Reading mutations in a minibinder against an HD domain-containing protein

The target is an HD domain-containing protein from Methylobacterium.

Target sequence: MIETKEGYILLVTDRLDRGEAVAEALGIAMDVRVTGPDFYNQDHGDLSGDVCKGVVTDIAFNREASVKSLRQILRNKAMREAPLMSMLRKVDGSEGENNFMRAKAVGAKICLSAATPPRKLAAAVVNTTHPDQSIVDRIVNRGLAKSGLAVGAILKVVDAGGAIDLPTVDAGVDPVINAIRHGGLARWLDSVWVHDDTTYQHSLQVAGLAAAVAMNLHFPKADQQRFIRAALMHDLGKGRIPLKILNKPGKLDDGEWAVMRTHAKIGHDILVRGGVTDELTLNTALHHHEMLDGTGYPDRLRGDGIADPVRLMTICDIYAALIEKRPYKDAKSPEDAFGILYSMGDKLERSMVNALARAVLKPEERGAA

Starting binder sequence: MTLEEQILQNMIDNMDLDYDELFKKFVEQFGQHPDFYRAAYIFLRLLERYFTTPEGRRELQELKNQ

Here is the predicted structure of the unmutated complex.
């Protein structure tokens, strides 16, 4: 579990409602564990080898019980050796000066106003714990790591059978949203190469494209999440394709194509056996290679037989394939890739090709046309 | 009025706006609709039908004048 070994932030709060909000703000960039004064005494110091990278405090420094509990937490060597960053709820006047001095007395390396905007708070914490990365780099890298674990969990079930680890898959979805929202699609697509496996790279590209188009269309958060989840899962059937076919440089022969085309049905069947009931996910896995003119596979669906979200996913999938870089093939530019998508005519829904183009291309680039 | 008809009327009422403002008006009226997901696909199809060619825009103007 590579992600758990990269470390975590311990957030110490004396008010759980505030602590949850602070943890959400920090969680866009890092793993956060929340504890309160009384809660810490029961179960701290994860023995799995996870590293505490920093301690963030959200306590009332004028409340003696809160400061005492913080000192008890800091008796743990791993916590004491990590940088301490303290949020101060009152920063003005003599009370503010006293709170600052109390935070310094417990070892605070940095003090921040509790009124600091969430993004600036996360940036300050990242600058302390990961000084070689910007907050944006951290958010994007977290998105790539968490969604990579999601794809890995999906592919593991392909080999081993059984139920899909949906909690791990779901944990990969919001980090993609955060990476696209804060880092942008271009940075995401430039960064997917951290994974050597082409199935991981492709699935993460499609997930990023799905997130970007869903956000650009202002889909409700739940619908964004469903669409991205479907993107992460759509190609799982490739785990059953022999590697010599899956990774073959150059053109596949007719027999190899017949084997390759089976991944859609194989993926669908694995999802059903694994307990997936979401129609978007199931239809996407099965039909993401169907074309509106009936020339696709596996069922030769046409027109209204292809649901709207599947049509959009197919466009994301084709675009991702066109911009993929391979050792023996250069990626298409975005402009060339859209030229190819538009040239496909009645196979694709033009209104949705346009929607993807709006999400991918910068406004000034479209305005120049 | 069907959902499609409501969306088309919103577009007629705002037909002189650029895409960003037209989409903003759509979201203002339909953003809390329980089926906004489907409404967004309808918006995309109507946009393609009426706003991407001179013929489509003339047809939309005729609808507005009725």
């Amino acid at each position: 579990m590579i992600e758990t070994k990269e470390g975590y932030i311990l957030l110490v709060t004396d008010r759980l409602d505030r602590g949850e909000a602070v943890a959400e703000a920090l969680g866009i960039a890092m793993d956060v564990r929340v504890t309160g004064p009384d809660f810490y005494n029961q179960d701290h110091g994860d023995l799995s080898g996870d590293v505490c990278k920093g301690v963030v405090t959200d306590i009332a420094f004028n409340r003696e019980a809160s400061v005492k509990s913080l000192r008890q937490i800091l008796r743990n060597k791993a916590m004491r050796e990590a940088p301490l960053m303290s949020m101060l709820r009152k920063v003005d006047g003599s009370e503010g000066e006293n709170n600052f001095m109390r935070a310094k007395a417990v070892g605070a390396k940095i003090c921040l106003s509790a009124a600091t905007p969430p993004r600036k708070l996360a940036a300050a914490v990242v600058n302390t714990t990961h000084p070689d990365q910007s907050i944006v780099d951290r958010i994007v890298n977290r998105g790539l790591a968490k969604s990579g674990l999601a794809v890995g969990a999906i592919l593991k079930v392909v080999d081993a059978g059984g139920a899909i680890d949906l909690p791990t898959v779901d944990a990969g979805v919001d980090p993609v949203i955060n990476a696209i929202r804060h880092g942008g699609l271009a940075r995401w697509l430039d960064s997917v190469w951290v994974h050597d496996d082409t199935t991981y790279q492709h699935s993460l590209q499609v997930a990023g494209l799905a997130a970007a188009v869903a956000m650009n269309l202002h889909f409700p958060k739940a619908d964004q999440q469903r669409f991205i989840r479907a993107a992460l899962m759509h190609d799982l059937g490739k785990g059953r394709i022999p590697l010599k076919i899956l990774n073959k440089p150059g053109k596949l022969d007719d027999g190899e194509w017949a084997v390759m085309r089976t991944h859609a049905k194989i993926g669908h069947d694995i999802l059903v056996r694994g307990g997936v009931t979401d129609e978007l996910t199931l239809n996407t896995a099965l039909h993401h290679h169907e074309m509106l003119d009936g020339t696709g596979y596996p069922d030769r669906l046409r027109g209204d037989g292809i649901a709207d979200p599947v049509r959009l996913m197919t466009i994301c999938d084709i675009y991702a394939a066109l911009i993929e870089k391979r050792p023996y093939k250069d990626a298409k530019s975005p402009e060339d890739a859209f030229g190819i998508l538009y040239s496909m005519g009645d196979k694709l829904e033009r209104s949705m090709v346009n929607a993807l183009a709006r999400a991918v291309l910068k406004p000034e680039e479209r305005g120049a046309a | 009025m069907t959902l499609e008809e409501q969306i088309l009327q919103n577009m007629i009422d705002n037909m002189d706006l650029d895409y960003d403002e037209l989409f903003k008006k759509f979201v203002e009226q339909f953003g809390q609709h329980p089926d906004f997901y489907r409404a967004a696909y309808i918006f995309l199809r109507l946009l393609e039908r009426y706003f991407t060619t001179p013929e489509g825009r003339r047809e939309l103007q005729e609808l507005k004048n009725q």

All structures and outcomes described here are computed predictions, unverified by measurement.

Q: Relative to the starting design, is the R45K mutant predicted to be a tighter or a looser binder?

A: Far looser. R45, on the binder's third helix, forms salt bridges with target D308 and E349, close to the positive target R311. Lysine keeps the charge, yet the mutant has no reliable bound structure, which suggests that positive charge alone is not enough here. The starting design remains the current lead.

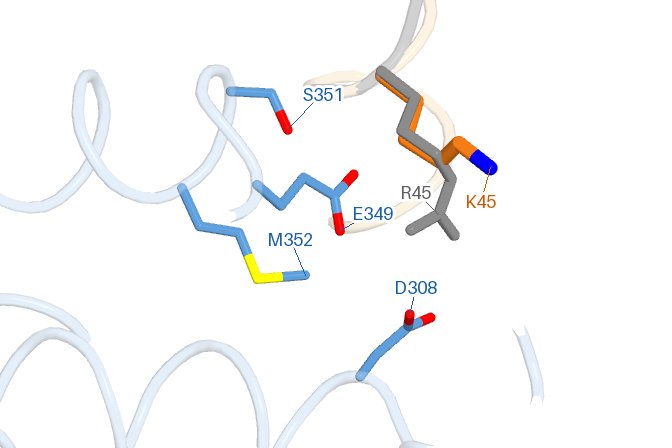
R45K overlaid on the earlier pose near target D308, E349, S351 and M352, with the old side chain gray, the new one orange and target residues blue. In every panel, a dashed line is a polar contact in that particular model; the text goes by what most predictions agree on, which may be fewer bonds.

Q: Is F23L expected to damage binding to the target?

A: No, predicted binding improves greatly. F23, on the binder's second helix, rests against target L217 and H218, while leucine touches only H218. The contacts do not explain the gain, though leucine may fit more easily than a rigid ring. This mutant becomes the current lead.

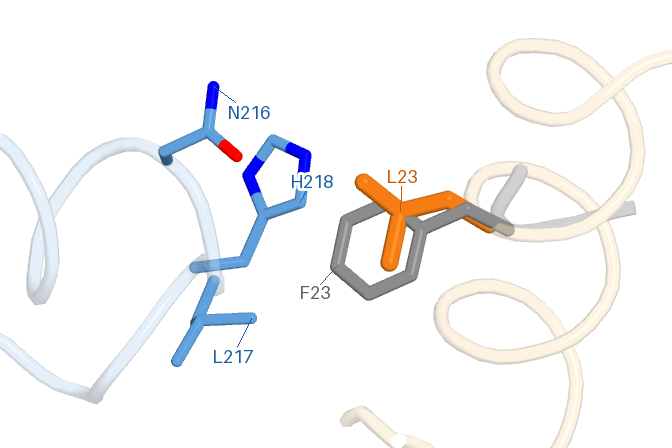
F23L beside target N216, L217 and H218.

Q: Which is modelled to bind more tightly, the Y19M mutant or the current lead?

A: The current lead. Both tyrosine and methionine lie against target R358 from the binder's second helix. The mutant even adds contacts: binder D20 hydrogen-bonds to target H218, binder K24 touches the same histidine, and binder V27 reaches target P220. Perhaps a flat ring suits arginine's flat end better than a flexible chain does. Y19 stays.

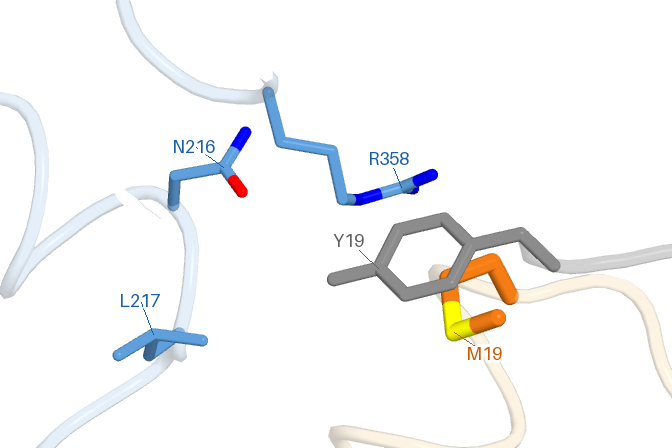
Y19M with target N216, L217 and R358.

Q: What does D20K + L44T do to predicted binding?

A: It weakens it severely. Binder D20 has no lasting contact with the target, whereas L44, on the third helix, sits against target L217 and A355. The mutant cannot be placed on the target with any certainty. A short, polar threonine in a nonpolar patch is a plausible cause, but the charge reversal at position 20 may also contribute. Neither mutation is kept.

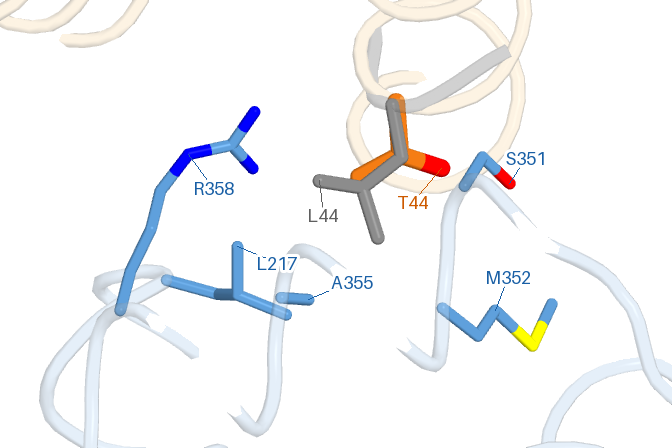
L44T overlaid on the earlier pose, with target L217, M352 and A355.

Q: What is F36E expected to do to affinity for the target?

A: Predicted affinity falls sharply. The ring of F36, on the binder's third helix, lies against H218 and P220 in a target loop. With glutamate, no convincing complex forms in the prediction, probably because a charged group that prefers water replaces a broad packing surface. The current lead is unchanged.

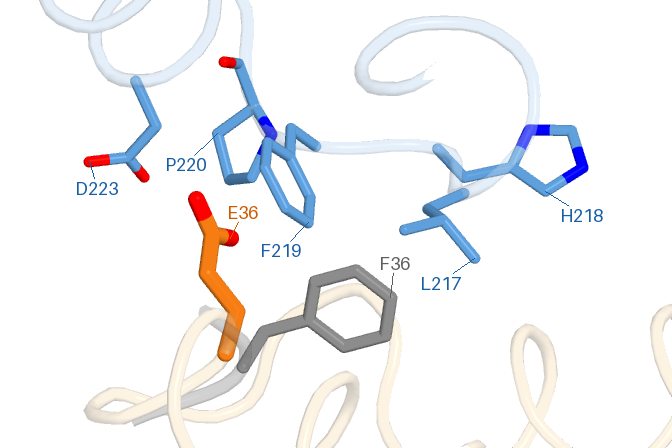
F36E overlaid on the earlier pose, with target H218, F219, P220 and D223.

Q: Should L44S be considered a predicted gain-of-binding mutant?

A: No, it shows a large computed loss. The contacts of binder L44 with target L217 and A355 give way to an uncertain binding arrangement. Serine is probably too small and polar to cover these nonpolar side chains. This single mutation also supports the suspicion about L44T. Leucine is retained.

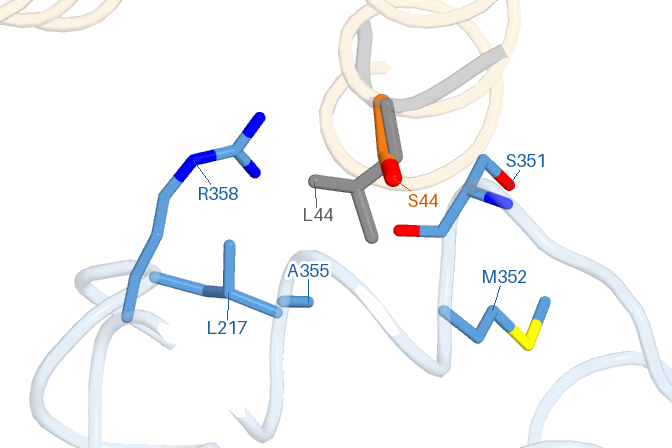
L44S overlaid on the earlier pose, with target L217, M352 and A355.

Q: Relative to the current lead, is Y41Q modelled as a tighter or a looser binder?

A: Much looser. Y41, on the binder's third helix, nestles among target F219, D308, P309, L312 and M352, a mostly hydrophobic group. The glutamine mutant finds no dependable position on the target. Its polar amide is likely a poor substitute for the ring, and the mutation is dropped.

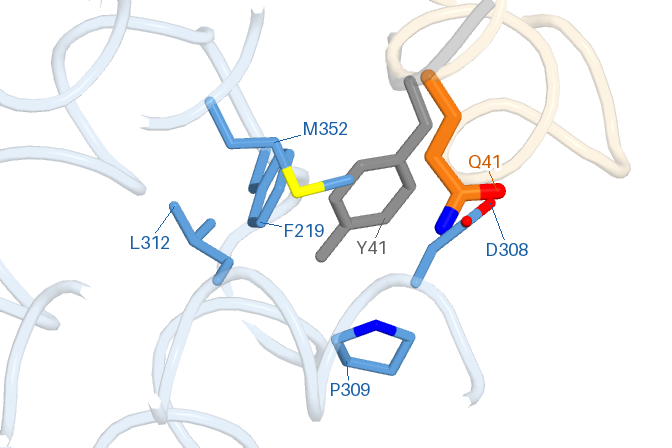
Y41Q overlaid on the earlier pose, among target F219, D308, P309, L312 and M352.

Q: Does Y19R + L23V damage predicted binding?

A: It does, badly. In the current lead, Y19 touches target R358 and L23 touches target H218, but the mutant's placement is unresolved. Arginine could repel R358, and the shorter valine could fall short of H218. Their effects cannot be separated, and neither is carried forward.

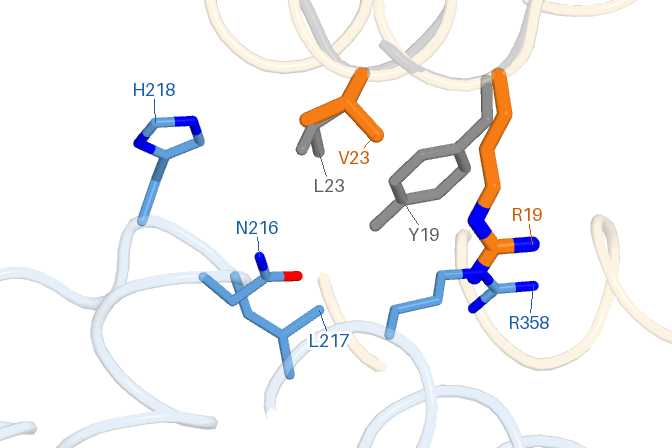
Y19R + L23V overlaid on the earlier pose, with target N216, L217, H218 and R358.

Q: Between the Y41F mutant and the current lead, which is predicted to bind more tightly?

A: The Y41F mutant. Phenylalanine keeps the same target neighbours: F219, D308, P309, L312 and M352. Only the hydroxyl is gone, so a reasonable inference is that this largely nonpolar site prefers a ring with no polar group to bury. Y41F joins F23L in the current lead.

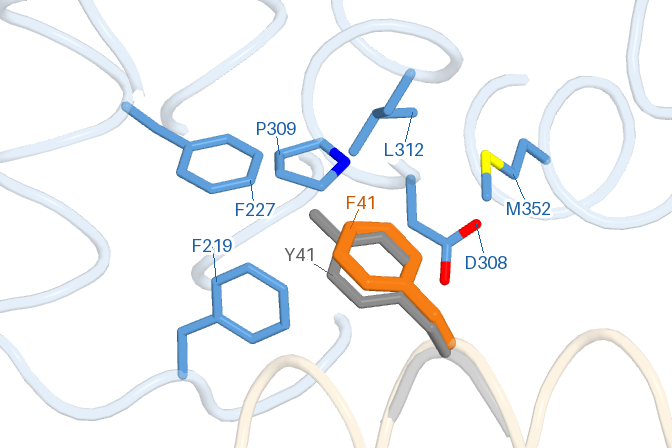
Y41F among target F219, F227, D308, P309, L312 and M352.

Q: What does F41N + L44I do to modelled binding?

A: It weakens it greatly. Binder F41 occupies the hydrophobic site just described and L44 meets target L217 and A355, while the mutant yields no trustworthy complex. Asparagine removes the ring, echoing Y41Q, and isoleucine branches closer to the backbone than leucine. Either or both could be responsible, and the current lead stands.

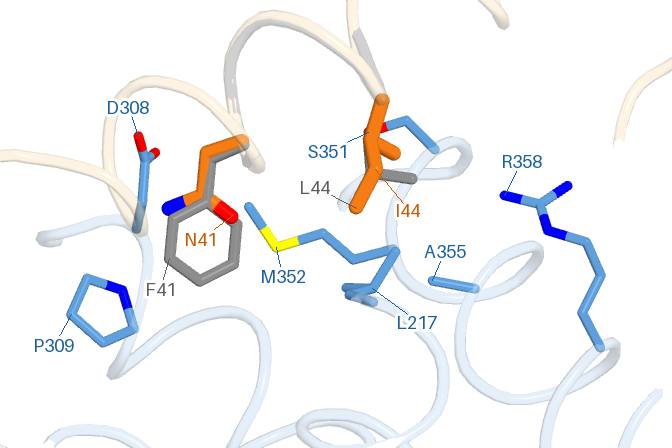
F41N + L44I overlaid on the earlier pose, with target L217, D308, P309, M352 and A355.

Q: How does R45N affect computed affinity for the target?

A: It lowers it. The salt bridges to target D308 and E349 are exchanged for a hydrogen bond to target S351. Other contacts shift too: binder L23, K24 and F36 pick up target L217, H218 and D223 respectively, while F36 loses target H218 and binder F41 loses target F219.

Neutral asparagine still allows a defined complex, which lysine did not in the starting design. Arginine's advantage may therefore lie in its reach and hydrogen-bonding geometry as well as its charge. R45 stays.

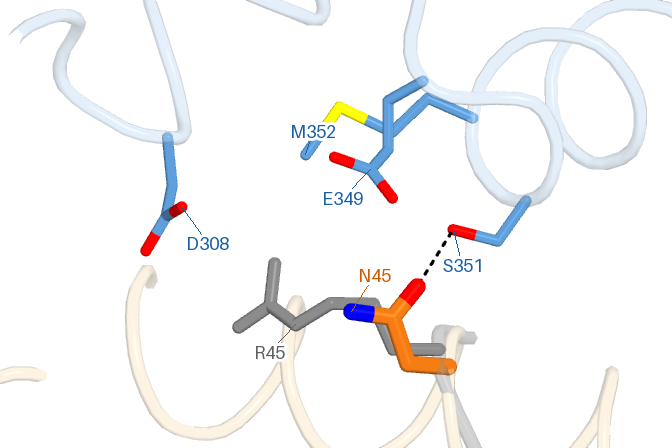
R45N near target D308, E349, S351 and M352.

Q: Do the predictions make F36W a gain-of-binding mutant?

A: No, predicted binding is about the same. Tryptophan keeps target F219 and P220 and trades H218 for D223. Binder Y37 gains a hydrogen bond to the backbone of target D223, but binder A40 and F41 lose touch with target F219. The gains and losses may cancel, and the mutation is not adopted.

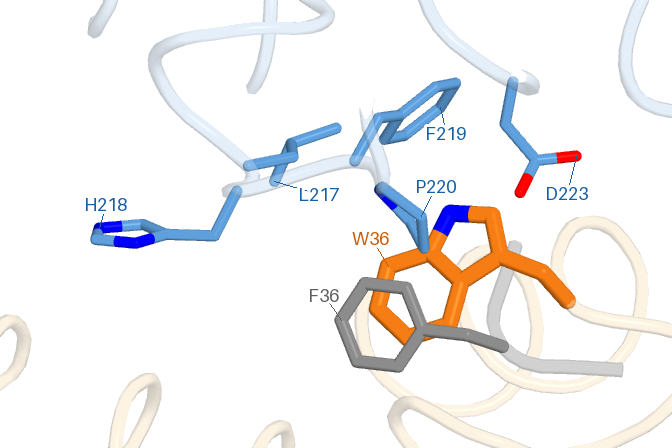
F36W beside target L217, H218, F219, P220 and D223.

Q: Relative to the current lead, is F36Y + Y37M expected to be a tighter or a looser binder?

A: Tighter. Binder Y36 keeps the ring contacts with target H218, F219 and P220 and adds a hydrogen bond to the backbone of target L217. Next to it, M37 retains target F219, D223 and P309 and also reaches L280, while binder A40 loses target F219. The added hydrogen bond and methionine's flexible packing could each help, but neither is tested alone. Both enter the current lead.

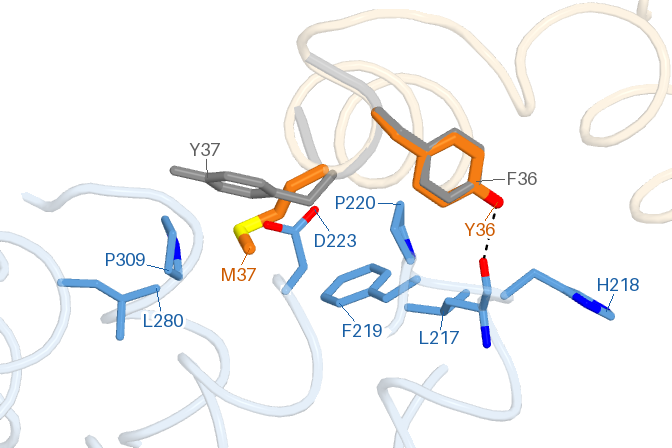
F36Y + Y37M with target L217, H218, F219, P220, D223, L280 and P309.

Q: Is D18N predicted to damage binding?

A: No, modelled binding holds steady. Position 18 lies in a binder loop, where neither aspartate nor asparagine makes a persistent target contact, which probably explains why removing the charge matters little. D18 is kept.

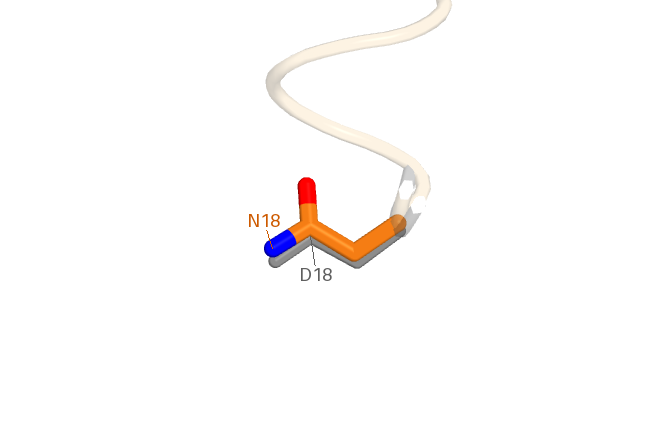
D18N, with no target residue near enough to be drawn.

The best design in the series carries F23L + F36Y + Y37M + Y41F. It is predicted to bind far better than the starting design, and its interface is modelled with confidence.

Final binder sequence: MTLEEQILQNMIDNMDLDYDELLKKFVEQFGQHPDYMRAAFIFLRLLERYFTTPEGRRELQELKNQ

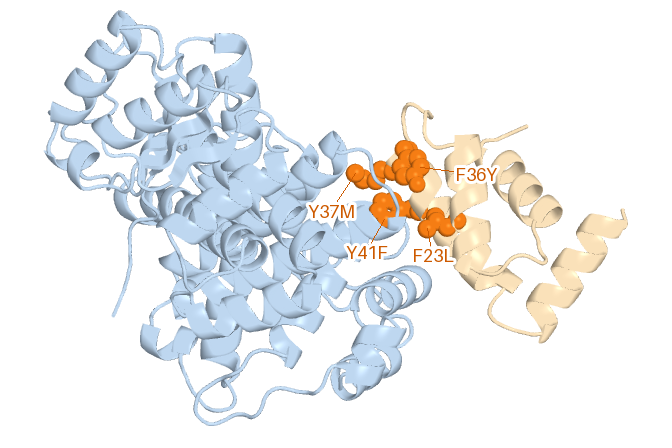
The final complex, with the target pale blue, the binder pale orange and side chains that differ from the start as orange spheres.

The predictions favor a binder whose third helix carries most of the interface. They prefer phenylalanine at 41, against target P309, L312 and M352, and leucine at 44, against target L217 and A355. Position 36 calls for an aromatic ring along the target's H218 to P220 loop, and does best as tyrosine paired with methionine at 37. Arginine at 45 is the preferred partner for target D308 and E349. Binder E48 touches target R350 and S351 and hydrogen-bonds to N354, though no mutant tests its importance.

On the binder's second helix, the predictions favor tyrosine at 19, against target R358, and leucine at 23, against target H218. They disfavor glutamate at 36, a polar amide at 41 and a small polar side chain at 44. They also argue against treating lysine as a stand-in for arginine at 45.